The binder covered a patch of an Agaricomycetes acylphosphatase made up of two loops, the adjoining helix and several nearby arginines. All structures and effects on binding described here were predicted by computation, and none was measured.

Target sequence: MRYIEYLVRGRVQGVNFRAWTAKEAKQLNVTGYIQNTPEGHVAGAALGSDEDIEHFKKLLGKGPSIAQVTGVEIQKEETVEKPEDIKWGLKDFTVRR

Starting minibinder, 85 residues: SREEHREMLRLMAIDIVDFLEFLTKKGLISLSPEDIAEIERLLKKIPSPEKYEEIKAKVRAIVEKANGGNPFEQIARAIENTNRQ

The binder's first helix supplied most of the starting interface. Its Asp15 sat against the target loop running from Gln13 to Asn16, its Asp18 paired with target Arg18 and Arg97, and hydrophobic side chains flanked both aspartates. Each candidate carried mutations in the binder and was compared with the parent sequence, the best design up to that point.

## Candidate 1

V17I and S30T together were predicted to boost binding. Binder Ile17, in helix 1, only grazed target Arg97, as valine had, and loop position 30 made no lasting contact. Binder Asn83 gained packing and a hydrogen bond with target His41, suggesting an indirect benefit. Both mutations were kept.

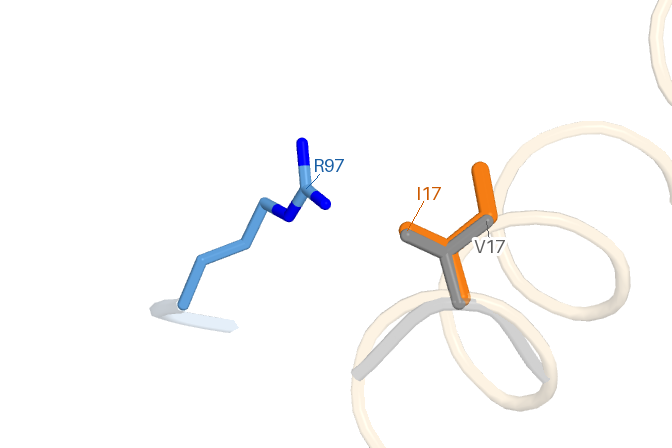
V17I beside target Arg97, with the old side chain gray, the new one orange and the target blue. These views use one predicted model apiece and draw its polar contacts as dashes; the text counts only contacts that most of the models share.

## Candidate 2

D15N with D18E was predicted to diminish binding sharply. No reliable binding mode emerged. In the parent sequence, Asp15 hydrogen-bonded to the backbone of target Val15 and Asn16 and formed a salt bridge with target Arg18. Asparagine removed that charge, while the longer glutamate may have misaligned the salt bridges of binder position 18.

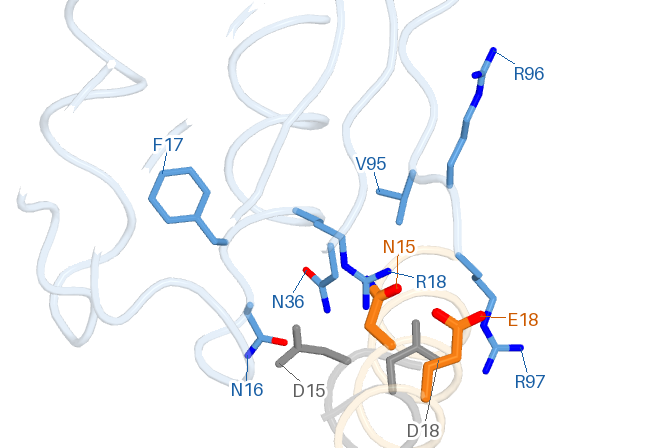
D15N and D18E overlaid on the parent pose, near target Asn16, Arg18 and Arg97.

## Candidate 3

Combining L11V, D18Y and F22N was predicted to diminish binding greatly, leaving the binder's placement uncertain. Tyrosine could not replace the salt bridges to target Arg18 and Arg97. The other mutations shrank binder Leu11, which had rested on target Ala19 and Val95, and binder Phe22, which had covered target Glu39 and Gly40.

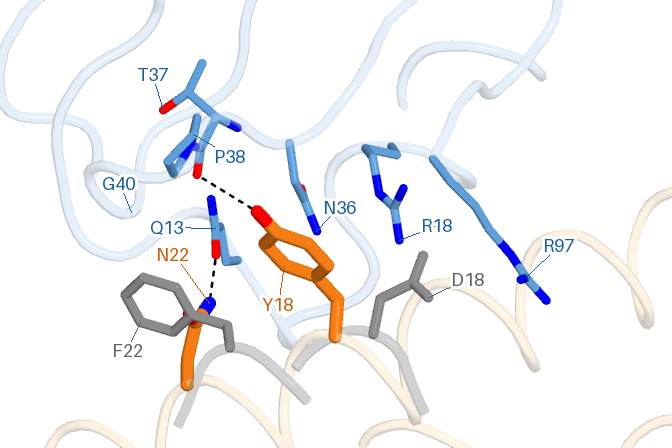
D18Y and F22N with target residues including Arg18, Pro38 and Arg97.

## Candidate 4

M12F, D15P and F19G were predicted to diminish binding severely, and no credible complex formed. Binder Met12 had lain against target Asn16, and binder Phe19 against target Gln13 and Gly14. Besides removing a carboxylate and an aromatic ring from the interface, proline and glycine probably destabilized helix 1.

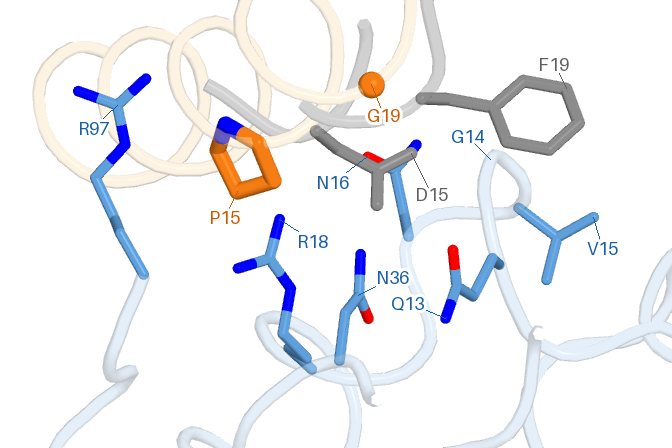
D15P and F19G overlaid on the parent pose, beside target Gln13 to Asn16 and Arg18.

## Candidate 5

Together, L11R, F22M and A76G were predicted to diminish binding substantially. The binder could not be placed reliably. Arginine brought charge to a position facing nonpolar target Ala19 and Val95, and methionine lacked the flat ring that had covered target Gly40. Binder Ala76, in helix 4, had only brushed target Arg11.

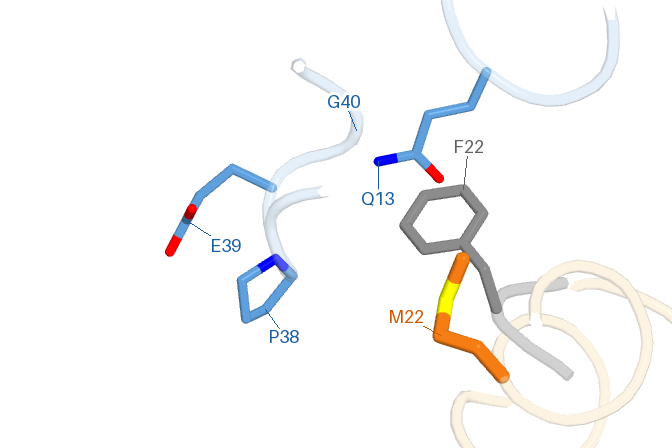
F22M overlaid on the parent pose, near target Gln13, Pro38, Glu39 and Gly40.

## Candidate 6

H5L, E54Q and T82I were predicted to boost binding. None of the original residues, in helices 1, 3 and 4, had consistently reached the target. Binder Ile82 now lightly touched target Glu39, while binder Asn83 lost its contacts with target His41. These changes did not explain the gain. All three mutations entered the parent sequence.

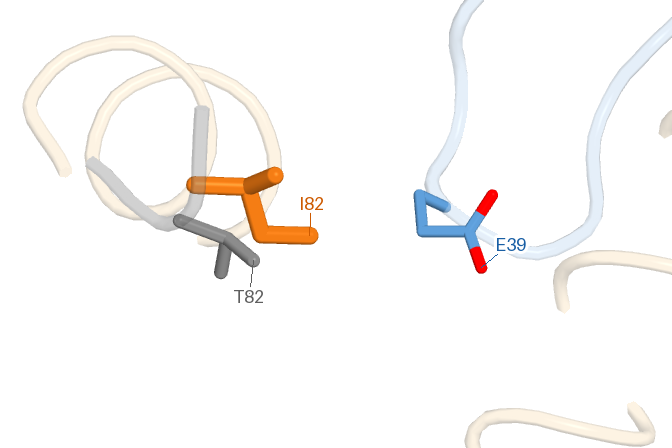
T82I beside target Glu39.

## Candidate 7

The pairing of R2E and K56S was predicted to diminish binding. Neither position, in helices 1 and 3 respectively, held a stable contact with the target before or after. Both mutations made the binder more negative, but the interface offered no explanation, and the pair was dropped.

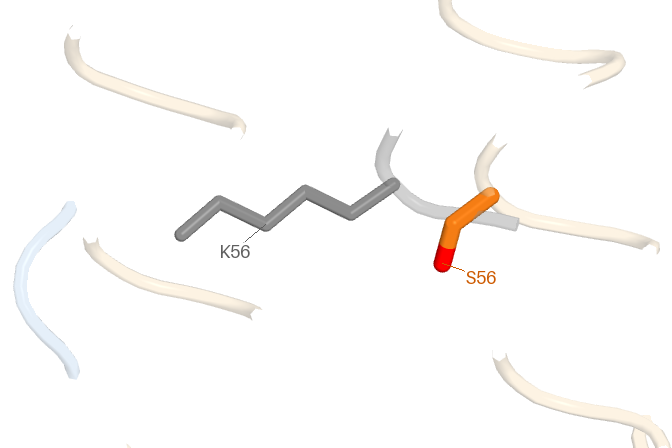
K56S, with no target residue close enough to be drawn.

## Candidate 8

K56S with A78V was predicted to diminish binding markedly. Neither residue engaged the target, although binder Phe22 lost its packing against target Pro38. Valine suits helices less well than alanine and may have disturbed helix 4, but the cause remained unclear.

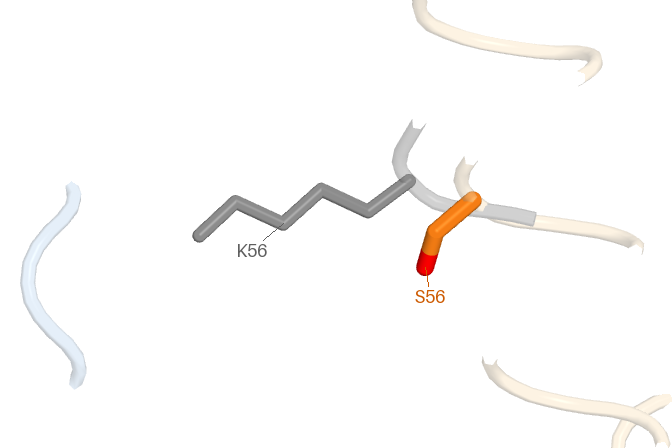
K56S, without any target residue in drawing range.

## Candidate 9

As a set, T24V, E38R and K56S were predicted to boost binding. Binder positions 24 and 38, in helices 1 and 2, stayed off the interface, while binder Ser56 skimmed target Gly14 and Ile66. Binder Lys26 gained a hydrogen bond to the backbone of target Pro38, binder Arg60 settled against target Arg11 despite their like charges, and binder Asn83 released target Gly10.

This redistribution may have produced the gain, which could not be assigned to any one mutation. All three were carried forward.

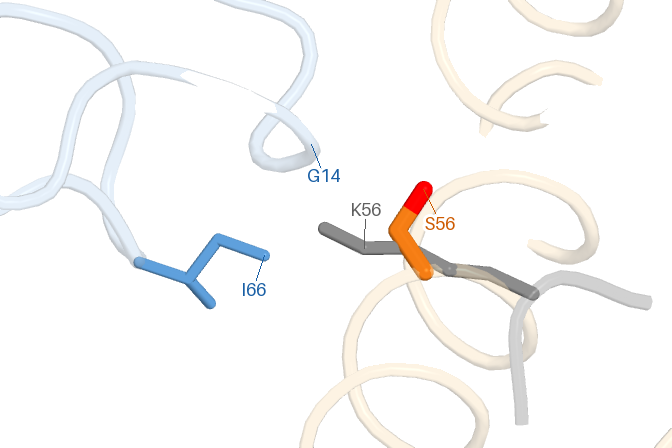
K56S near target Gly14 and Ile66, with the old binder overlaid on the new pose.

## Candidate 10

L11Q and F19M were predicted to diminish binding strongly, with no dependable placement of the binder. Glutamine's polar amide was probably a poor partner for target Ala19 and Val95. Methionine, though hydrophobic, may not have covered target Gln13 and Gly14 as the aromatic ring had.

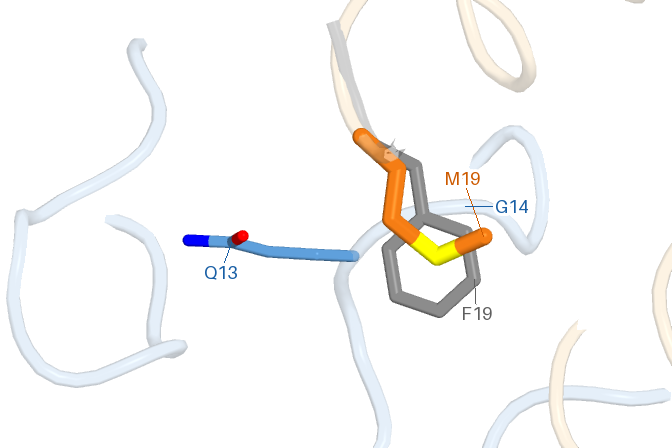
F19M beside target Gln13 and Gly14.

## Candidate 11

Introducing I14L, D15G and I17L was predicted to diminish binding greatly. The binding mode became uncertain. Binder Ile14 had leaned on target Arg97, which binder Ile17 only just reached, and leucine preserved their hydrophobicity. The likelier cause was glycine, which removed the side chain that had gripped the target loop and Arg18.

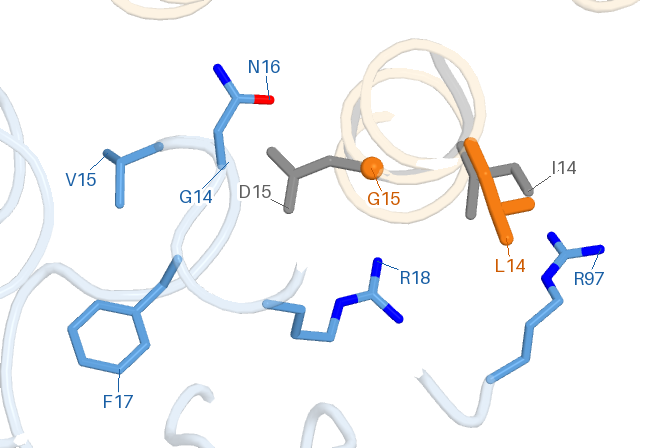
D15G and I14L with target Gly14 to Arg18 and Arg97.

## Candidate 12

I14W, D15S and E64R were predicted to diminish binding steeply, and yielded no trustworthy complex. Serine can form hydrogen bonds but lacks aspartate's reach and charge, and tryptophan may have crowded target Arg97. In helix 3, binder position 64 turned positive where it had made glancing contact with target Arg11.

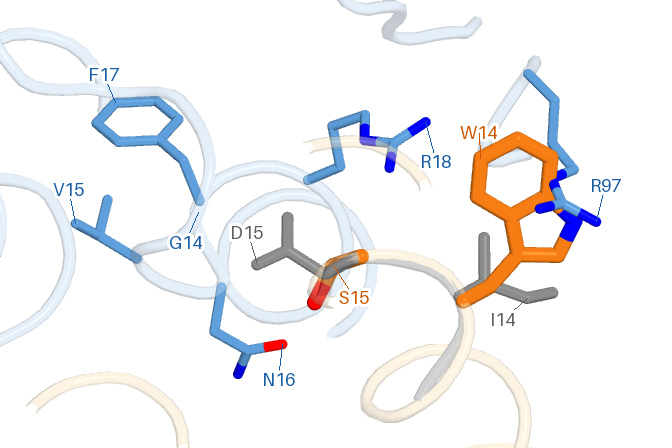
D15S and I14W overlaid on the parent pose, near target Gly14 to Arg18 and Arg97.

## Candidate 13

The combination of I17V, S56N and R60W was predicted to diminish binding sharply. Binder Arg60 had contacted target Arg11 and hydrogen-bonded to the backbone of target Gln13, whereas tryptophan found no steady partner. Binder position 17 still grazed target Arg97.

The binder shifted, and its Asn56 and Tyr52 gained hydrogen bonds to the target loop's backbone. These apparently did not make up for the losses, which included binder Met8's packing against target Lys23 and binder Asp15's salt bridge with target Arg18.

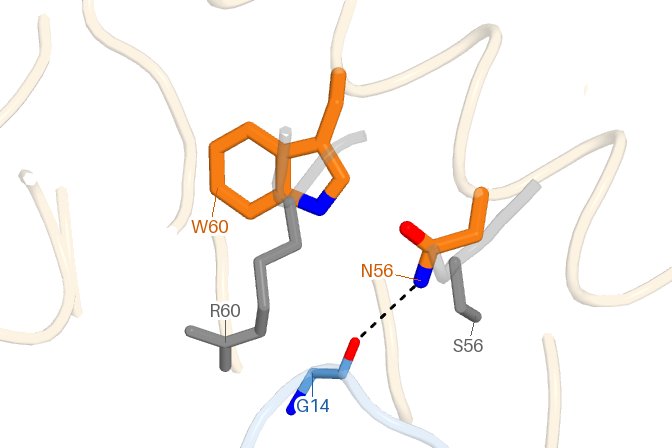
R60W and S56N with target Gly14, the old binder overlaid on the new pose.

## Candidate 14

D18I plus F19Q was predicted to diminish binding severely. No convincing arrangement of the two proteins remained. Isoleucine put a nonpolar group where a carboxylate had bridged target Arg18 and Arg97, and glutamine replaced the ring over target Gln13 and Gly14. Either mismatch could have contributed.

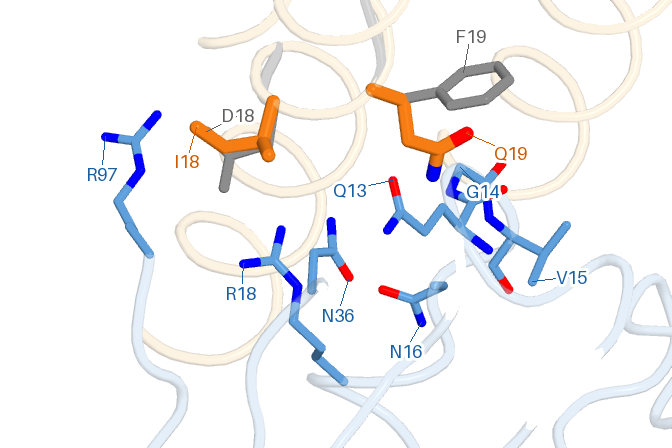
D18I and F19Q overlaid on the parent pose, near target Gln13, Gly14, Arg18 and Arg97.

## Candidate 15

L11P, F22L and R60L were predicted to diminish binding substantially, leaving the complex poorly defined. Proline probably distorted helix 1 where it met target Ala19 and Val95. The leucines offered neither a flat face for target Glu39 and Gly40 nor a side-chain hydrogen bond for target Gln13.

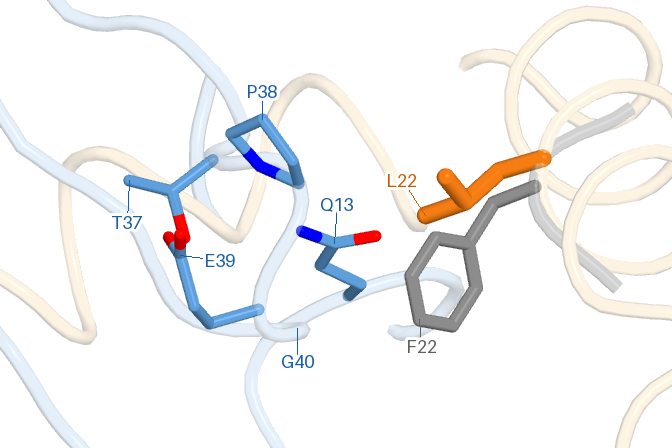
F22L overlaid on the parent pose, beside target Gln13 and Thr37 to Gly40.

## Candidate 16

Jointly, M12L, D15N and S56H were predicted to diminish binding strongly. The binder had no reliable position. Leucine altered a side chain that had met target Asn16, and histidine added bulk near target Gly14 and Ile66. Asparagine again kept aspartate's size without its charge, suggesting that shape alone was insufficient at binder position 15.

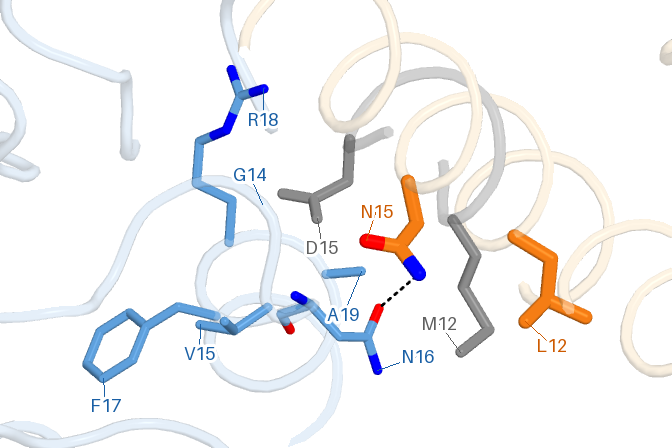
D15N and M12L with target Gly14 to Ala19.

## Candidate 17

L11V, I17A and S56R were predicted to diminish binding greatly, and no well-defined complex resulted. Valine may have been too short to reach target Ala19 and Val95. Alanine trimmed a side chain at the edge of target Arg97, while arginine added bulk and charge near target Gly14 and Ile66.

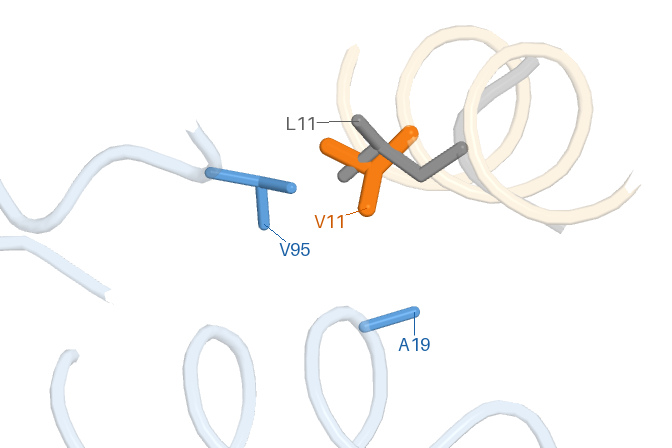
L11V beside target Ala19 and Val95.

## Resulting design and target preferences

Candidate 9 was the best design overall. Its accumulated mutations, H5L, V17I, T24V, S30T, E38R, E54Q, K56S and T82I, were predicted to boost binding greatly over the starting minibinder.

Final sequence: SREELREMLRLMAIDIIDFLEFLVKKGLITLSPEDIARIERLLKKIPSPEKYEQISAKVRAIVEKANGGNPFEQIARAIENINRQ

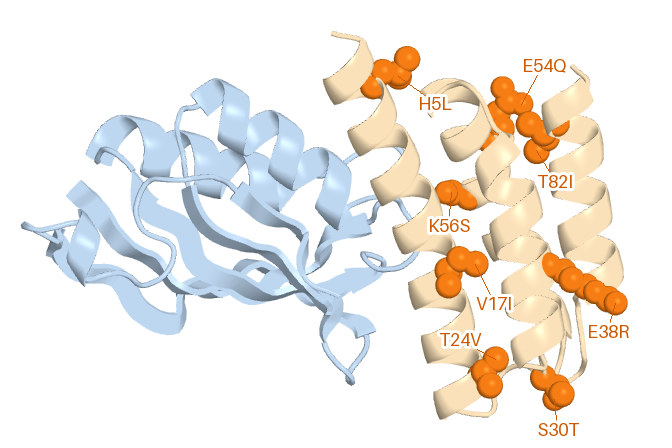
The final complex, with the target pale blue, the binder pale orange and side chains that differ from the start as orange spheres.

The predictions favored a binder helix with an acidic center and hydrophobic flanks. Because mutations always came in groups, the preferences at individual positions were inferred. At the center, binder Asp15 engaged the backbone of target Val15 and Asn16 along with target Arg18, and binder Asp18 bridged target Arg18 and Arg97.

On one flank, the favored binder residues were aliphatic: Leu11 against target Ala19 and Val95, supported by binder Met8, Met12 and Ile14. On the other they were aromatic, with binder Phe19 and Phe22 over the target loops containing Gly14 and Gly40. At the rim, the long side chains of binder Lys26 and Arg60 donated hydrogen bonds to the target backbone.

Every predicted gain came from mutations outside this core. The predictions favored keeping it intact and avoiding replacement of either aspartate, shorter or polar residues at binder position 11, loss of either aromatic ring, and proline or glycine within the binding helix.